# Editing a nanobody against a NifU-like protein

The target is a NifU-like protein from Bacillota, possibly a single domain of it.

Target sequence: MENIDIIQQIKDTLDKIRPFIVRDGGDIEFSRFDEKSGIVYIKFLGACVGCGMIDDTLSLGISTILQEEVPGVTKVEIDPDSIPPAINDFNFEDLN

Starting nanobody: QVKLEESGGGLVQAGGSLRLSCAASERISSFAPIAWFRQAPGAEREFVAVIISGFDPTYYADSVKGRFTISRDNAKVTVYLQMNNLKREDTAVYFCAVLSESGPLRSAEAYDYWGQGTQVTVSS

In silico complex, binder last:
Amino acid sequence: MENIDIIQQIKDTLDKIRPFIVRDGGDIEFSRFDEKSGIVYIKFLGACVGCGMIDDTLSLGISTILQEEVPGVTKVEIDPDSIPPAINDFNFEDLN
Amino acid sequence: QVKLEESGGGLVQAGGSLRLSCAASERISSFAPIAWFRQAPGAEREFVAVIISGFDPTYYADSVKGRFTISRDNAKVTVYLQMNNLKREDTAVYFCAVLSESGPLRSAEAYDYWGQGTQVTVSS
């Protein structure tokens, strides 16, 4: 069943992980779950979101824990809507 | 490149204990899963335990739960497997491995870096 329960399991698992991320000055937040692909989308928050606090190894650790704890999860991705506008979309000349 | 080296294997009587060590040639991220697998003669590699020390979880195969403990030295590049109450069925070559891309923690095929293995033999 789908369940309300899989999303709650994802949130419960992220809550177990959250203290370790908050300790380092960041935070994480559930964004959405794509039931067809099994992909969980998360947002990384905090003072240093754009300066490299988030790396592939951190995402790897979160992804493997979610896959182990929540049947049906296949991967974790960062929600593209939560990523600050890329420098490519950002015109420096318009800003000065 | 990461190089892994297991040690601590040997011959032990049933009911005894051994502690295996896995040393890495360089620091491995606390968020990278590090696991022990074992392979008995004629069998495929079998998951034993995994640690992801940056987030605190450890996971174990049902066959070793309560008898084996995986741990990591906070200051070093060493992972340990404490094996208590050993049984004849625990006889195998034990390998440590590191997972560097997302994949199932319990599948040997997901792991990218492997040590050479250390033999554990449990006699009756």

The site is mostly helical. It includes the target's hydrophobic Ile17, Phe20, Ile21, Leu58, Leu60, Ile62 and Ile65, polar Thr57, Ser63, Thr64 and Gln67, and acidic Asp24, Glu68 and Glu69. Numbering runs sequentially along each chain, with no antibody scheme.

Every complex here is modeled, so structures and binding outcomes are predictions, not measurements. Each round edits the template, the best nanobody so far, and is compared with it.

## Round 1

Q: In the binder, Pro33 rests against target Leu60 and Thr64, while Glu101 grazes Leu60. What does P33D/E101D do?

A: It is predicted to weaken binding, and no reliable pose emerges. Asp33 may be a poor partner for leucine, since burying a charge is costly.

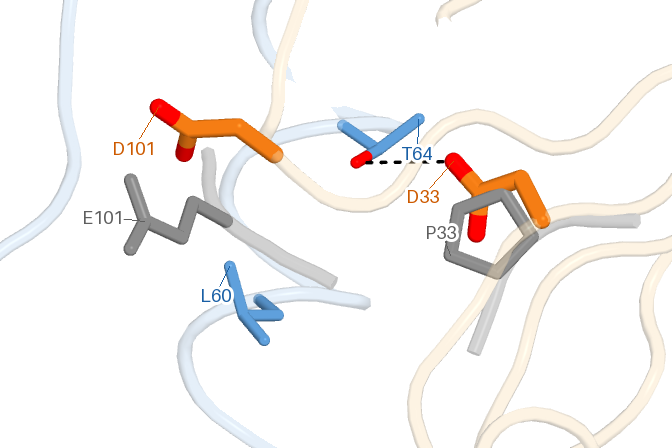
P33D/E101D near target Leu60 and Thr64, with old side chains gray, new ones orange and target residues blue. Throughout, dashed lines are the polar contacts of just the one model drawn; some don't hold up in repeat predictions, and the text doesn't count them.

## Round 2

Q: Binder Leu99 contacts target Leu60, and binder Ser102 hydrogen-bonds to target Ser63 and Gln67. How does L99F/S102P fare?

A: The pair is predicted to be deleterious, leaving the placement uncertain. Proline lacks serine's hydroxyl, and phenylalanine may be too bulky.

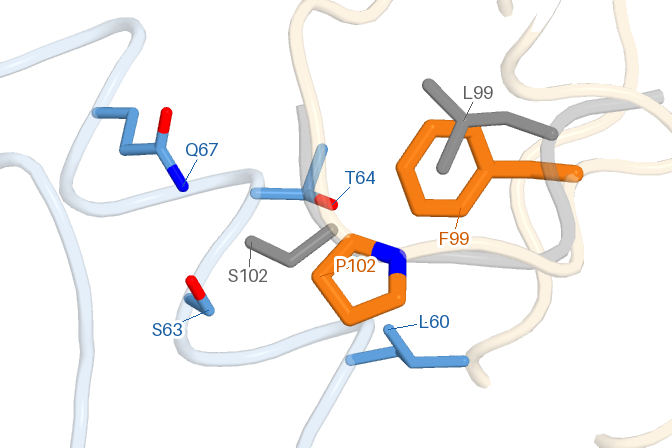
L99F/S102P beside target Leu60, Ser63, Thr64 and Gln67.

## Round 3

Q: F31Y/E101I replaces CDR1's Phe31, lying against target Thr57 and Leu58, and the peripheral Glu101. What follows?

A: The change is predicted to be neutral, so the template stays. Tyr31 keeps the packing and hydrogen-bonds to target Asp24, while binder Ser29 gains a bond to target Thr57. Ile101 only skims target Leu60. The added bonds bring no evident net gain.

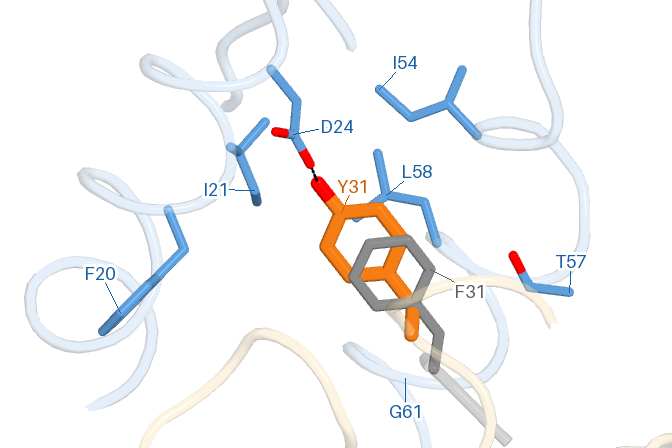
F31Y with target Asp24, Thr57 and Leu58.

## Round 4

Q: CDR2's Phe55 nestles among target Ile17, Phe20, Ile21, Leu58, Gly61, Ile62 and Ile65. Its Tyr59 contacts target Glu68 and hydrogen-bonds to Glu69. What about F55Y/Y59H?

A: Binding is predicted to weaken, with no dependable pose. A hydroxyl may suit the oily pocket poorly, or histidine may fall short of the glutamates.

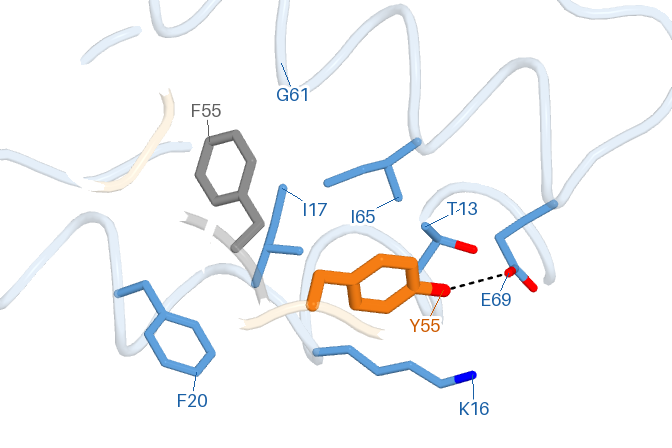
F55Y among target Ile17, Phe20, Gly61 and Ile65.

## Round 5

Q: Binder Gly54 brushes target Phe20, and binder Leu99 meets target Leu60. What comes of G54S/L99I?

A: These edits are predicted to be deleterious, and the complex is unresolved. Serine restricts a backbone more than glycine, and isoleucine branches earlier than leucine, so either could disturb its loop.

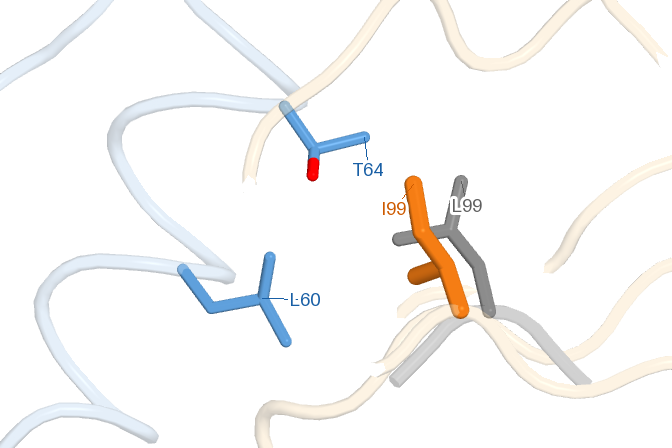
L99I near target Leu60 and Thr64.

## Round 6

Q: Y59F/S100A removes two binder hydroxyls, from Tyr59, bonded to target Glu69, and Ser100, at the edge of target Leu60. Does it matter?

A: The pair is predicted to weaken binding and yields no trustworthy pose. Phenylalanine cannot make the Glu69 hydrogen bond, a plausible cause.

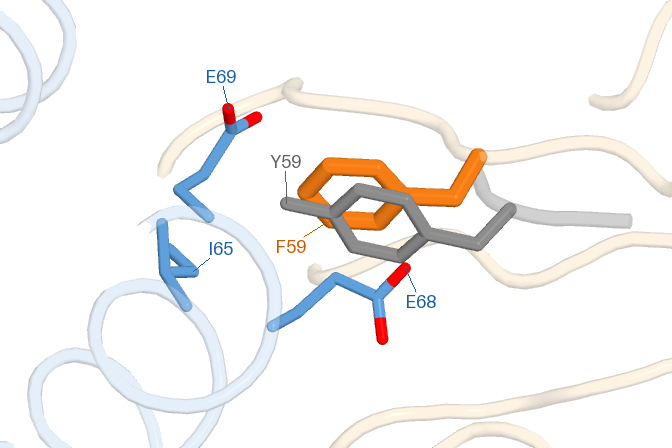
Y59F with target Ile65, Glu68 and Glu69.

## Round 7

Q: Binder Tyr59 lies along target Glu68 and Glu69, and CDR3's Arg106 forms a salt bridge with that Glu68. What does Y59K/R106V do?

A: It is predicted to be deleterious, with the binder's position unclear. Lysine's charge suits glutamates, but probably cannot replace both an aromatic ring and the arginine's bridge.

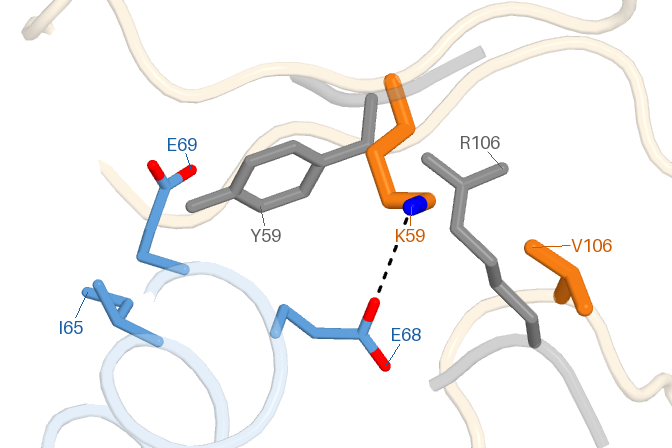
Y59K/R106V facing target Ile65, Glu68 and Glu69.

## Round 8

Q: How does D56Y/L99V fare, given that binder Asp56 touches target Phe20 and binder Leu99 touches target Leu60?

A: It is predicted to weaken binding, and no convincing pose appears. Tyrosine might crowd CDR2, or the shorter valine might lose its reach to Leu60.

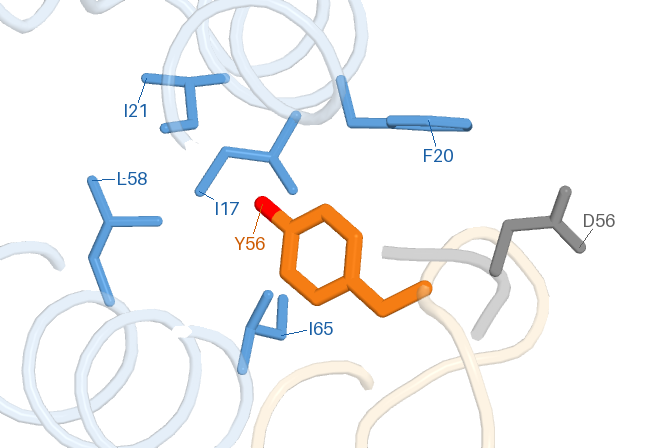
D56Y near target Ile17, Phe20 and Ile21.

## Round 9

Q: P33Y/R106M replaces the binder proline against target Leu60 and Thr64, and the arginine paired with target Glu68. What happens?

A: The combination is predicted to be deleterious, without a settled pose. Methionine cannot form a salt bridge, and tyrosine may not fit proline's space.

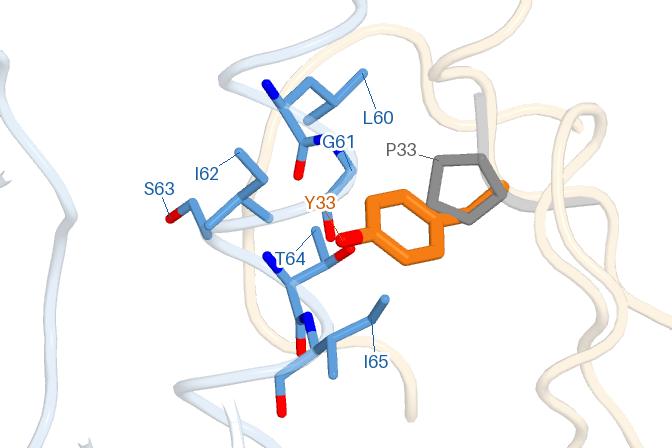
P33Y laid onto the template's pose, beside target Leu60, Gly61 and Thr64.

## Round 10

Q: Binder Phe55 occupies the target's hydrophobic pocket, and binder Arg106 pairs with target Glu68. What about F55L/R106Y?

A: This is predicted to weaken binding, leaving no credible placement. Leucine may underfill the pocket, while tyrosine gives up the positive charge.

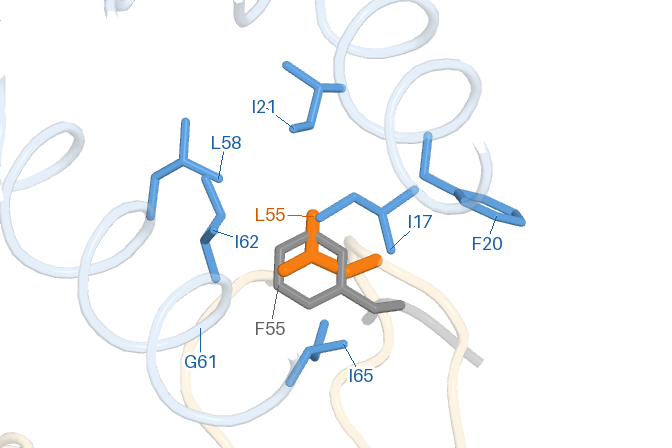
F55L among target Ile17, Phe20, Ile21, Ile62 and Ile65.

## Round 11

Q: Binder Pro33 contacts target Leu60 and Thr64, and CDR3's Leu105 contacts target Thr64 and Glu68. What does P33L/L105M do?

A: The result is predicted to be neutral, and the template is unchanged. Leu33 keeps only the Thr64 contact, while Met105 keeps both of its predecessor's. Both positions seem to tolerate these nonpolar substitutes.

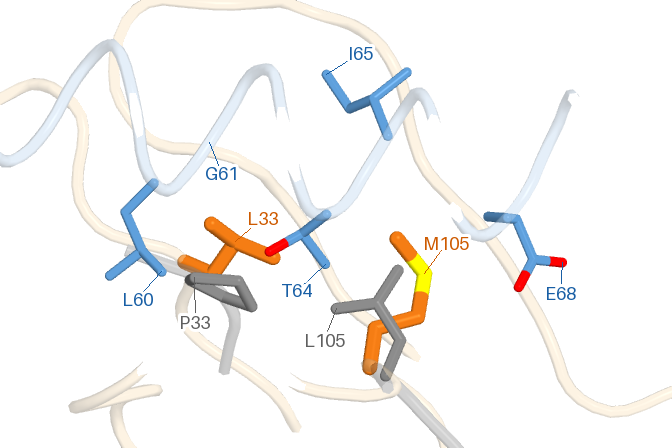
P33L/L105M with target Leu60, Thr64 and Glu68.

## Round 12

Q: In CDR1, Phe31 lies against target Thr57 and Leu58, and Ala32 hardly reaches target Thr57 and Leu60. How does F31Y/A32V fare?

A: It is predicted to strengthen binding greatly and becomes the template. Tyr31 again hydrogen-bonds to target Asp24. Val32 now presses on target Thr57, which also gains a bond from binder Ser29.

F31Y was predicted to be neutral alongside E101I, so the tyrosine may need valine's extra packing, or Ile101 may have masked its benefit.

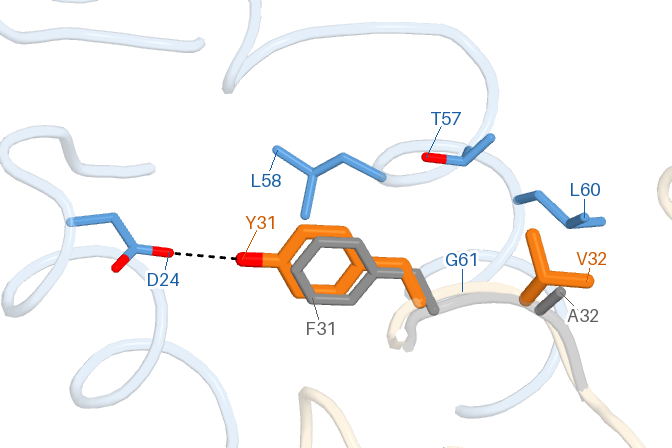
F31Y/A32V against target Asp24, Thr57, Leu58 and Leu60.

## Round 13

Q: P33H/Y59W enlarges binder Pro33, by target Leu60 and Thr64, and binder Tyr59, by target Glu68 and Glu69. What follows?

A: The pair is predicted to be strongly deleterious, with no reliable pose. Either ring could crowd the helix, and tryptophan lacks the hydroxyl that served Glu69.

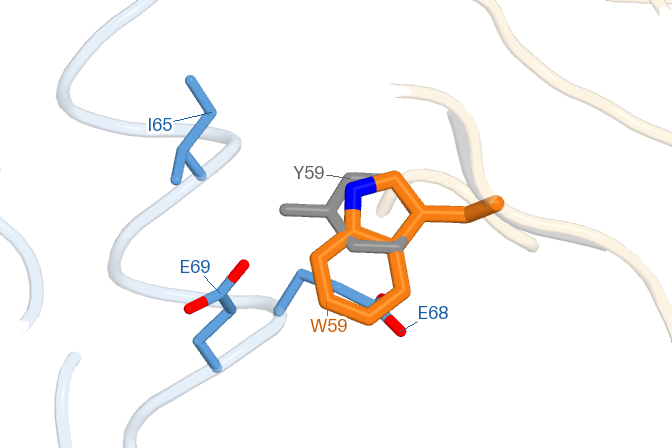
Y59W laid onto the template's pose, near target Ile65, Glu68 and Glu69.

## Round 14

Q: Binder Phe55 fills the target's pocket, and binder Pro57 rests on target Ile65. What does F55N/P57K do?

A: Binding is predicted to weaken sharply, and the arrangement is uncertain. Polar asparagine and charged lysine are probably poor matches for this hydrophobic surface.

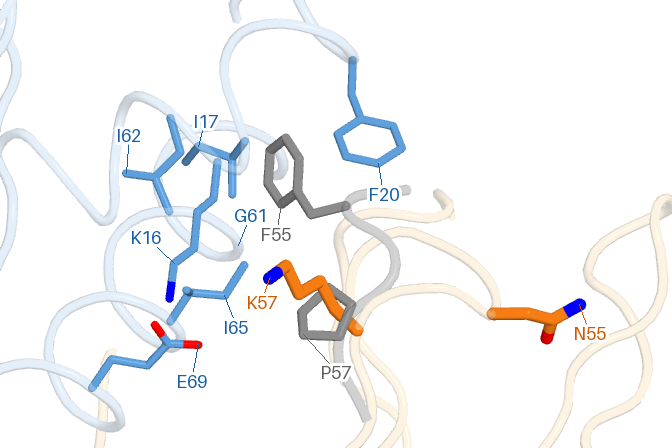
F55N/P57K laid onto the template's pose, near target Ile17, Phe20 and Ile65.

## Round 15

Q: Binder Val32 contacts target Thr57, while binder Leu105 covers target Thr64 and Glu68. What about V32T/L105W?

A: It is predicted to be neutral and is not kept. Trp105 adds contact with target Gln67 and a hydrogen bond to the backbone of target Thr64. However, Thr32 only grazes target Thr57, and binder Ser102 loses its Gln67 bond. Gains and losses may cancel.

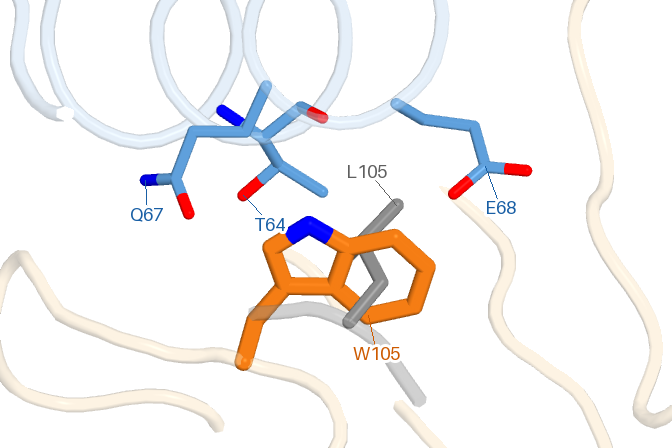
L105W with target Thr64, Gln67 and Glu68.

## Round 16

Q: In CDR3, Glu101 skims target Leu60, and Leu105 meets target Thr64 and Glu68. How does E101Q/L105P fare?

A: The pair is predicted to be beneficial and is carried forward. Gln101 stays peripheral, while Pro105 contacts target Thr64, Gln67 and Glu68. Binder Tyr31 gains a backbone hydrogen bond with target Gly61, though binder Ser102 loses its bond to target Ser63. Proline may stiffen the loop, and removing a negative charge may help against an acidic target. Their contributions cannot be separated.

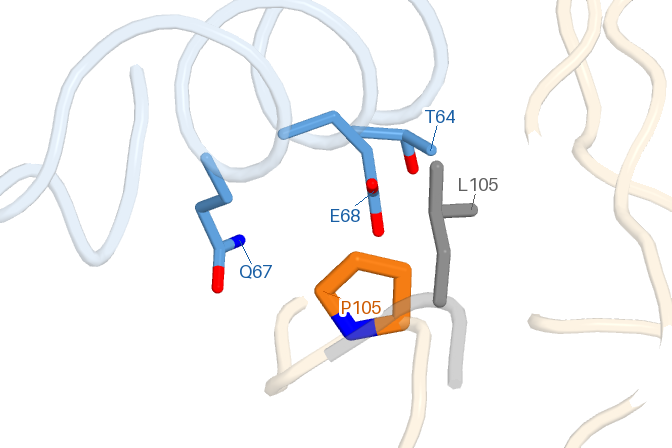
L105P beside target Thr64, Gln67 and Glu68.

## Round 17

Q: Binder Ser29 hydrogen-bonds to target Thr57. Binder Tyr31 bonds to target Asp24 and Gly61 and contacts Met53, Thr57 and Leu58. What does S29D/Y31V do?

A: It is predicted to weaken binding substantially. Val31 still touches target Thr57 and Leu58 but loses both hydrogen bonds, and Asp29 sits near target Asp55. Lost bonds and charge repulsion are both likely costs.

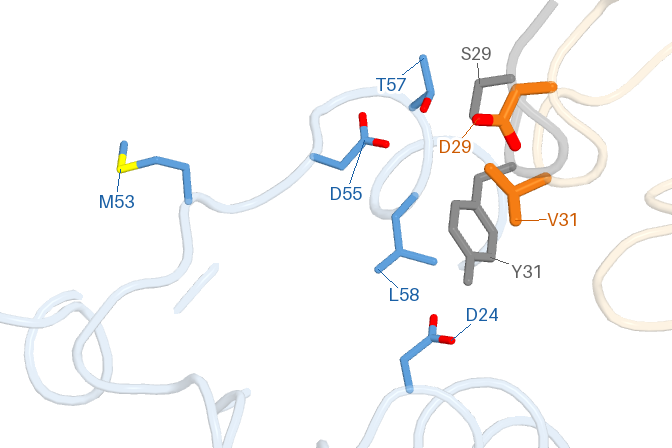
S29D/Y31V with target Asp24, Met53, Asp55, Thr57 and Leu58.

## Round 18

Q: Binder Pro57 now just brushes target Glu69, as binder Ser100 does target Leu60. What comes of P57V/S100A?

A: These edits are predicted to strengthen binding, giving a new template. Val57 settles on target Ile65, a natural hydrophobic partner, while Ala100 remains marginal. Binder Phe55 regains target Leu58, and binder Ser102 bonds to target Ser63 and Gln67. Valine's packing is a plausible contributor, though not isolated. Since S100A is tolerated here, Y59F looks the likelier problem in round 6.

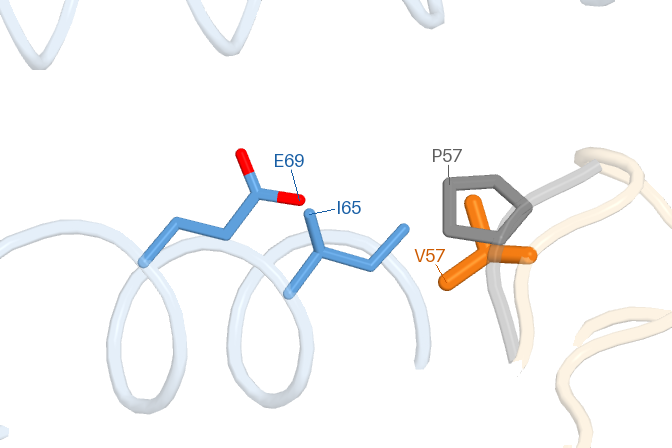
P57V near target Ile65 and Glu69.

## Round 19

Q: Binder Tyr31 bonds to target Asp24 and lies against Thr57 and Leu58, while binder Phe55 fills the pocket. What about Y31T/F55Y?

A: The change is predicted to be deleterious and is dropped. Thr31 bonds to the backbone of target Thr57 and Gly61 but loses Asp24 and the ring's packing. Tyr55 bonds to the backbone of target Leu58 but loses contact with Phe20. The new bonds apparently do not repay these losses.

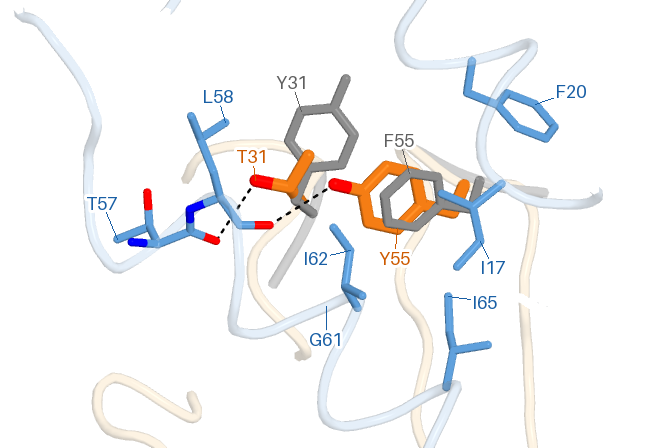
Y31T/F55Y among target Ile17, Phe20, Thr57, Leu58 and Gly61.

## The resulting design

The best design comes from round 18 and carries F31Y/A32V/P57V/S100A/E101Q/L105P. It is predicted to bind much more strongly than the start, with moderate confidence in the modeled interface.

Final nanobody: QVKLEESGGGLVQAGGSLRLSCAASERISSYVPIAWFRQAPGAEREFVAVIISGFDVTYYADSVKGRFTISRDNAKVTVYLQMNNLKREDTAVYFCAVLAQSGPPRSAEAYDYWGQGTQVTVSS

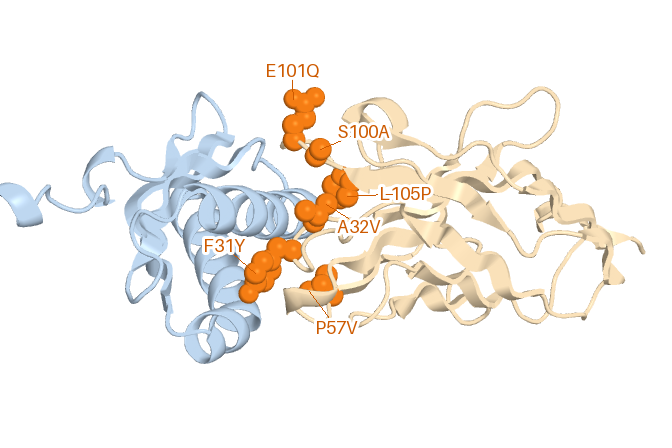
The final complex, with the target pale blue, the binder pale orange and side chains that differ from the start as orange spheres.

## What this target wants

The predictions favor a hydrophobic center, with binder Phe55 in the pocket around target Ile17, Phe20, Ile21 and Ile62, and binder Val57 on target Ile65. In CDR1, they favor tyrosine at 31 to reach target Asp24, with Ser29 and Val32 against target Thr57.

Along the same helix, they favor a modest nonpolar residue at binder position 33, leucine at 99 for target Leu60, serine at 102 for target Ser63 and Gln67, and proline at 105, paired with uncharged Gln101. Binder Tyr59 and Arg106 supply a hydroxyl and a positive charge for target Glu69 and Glu68.

The predictions discourage replacing binder Phe55, Tyr59, Leu99 or Arg106, shrinking Tyr31, placing an acid at 29, or putting an acid or aromatic ring at 33. Because every edit comes in a pair, these single-position lessons remain inferences.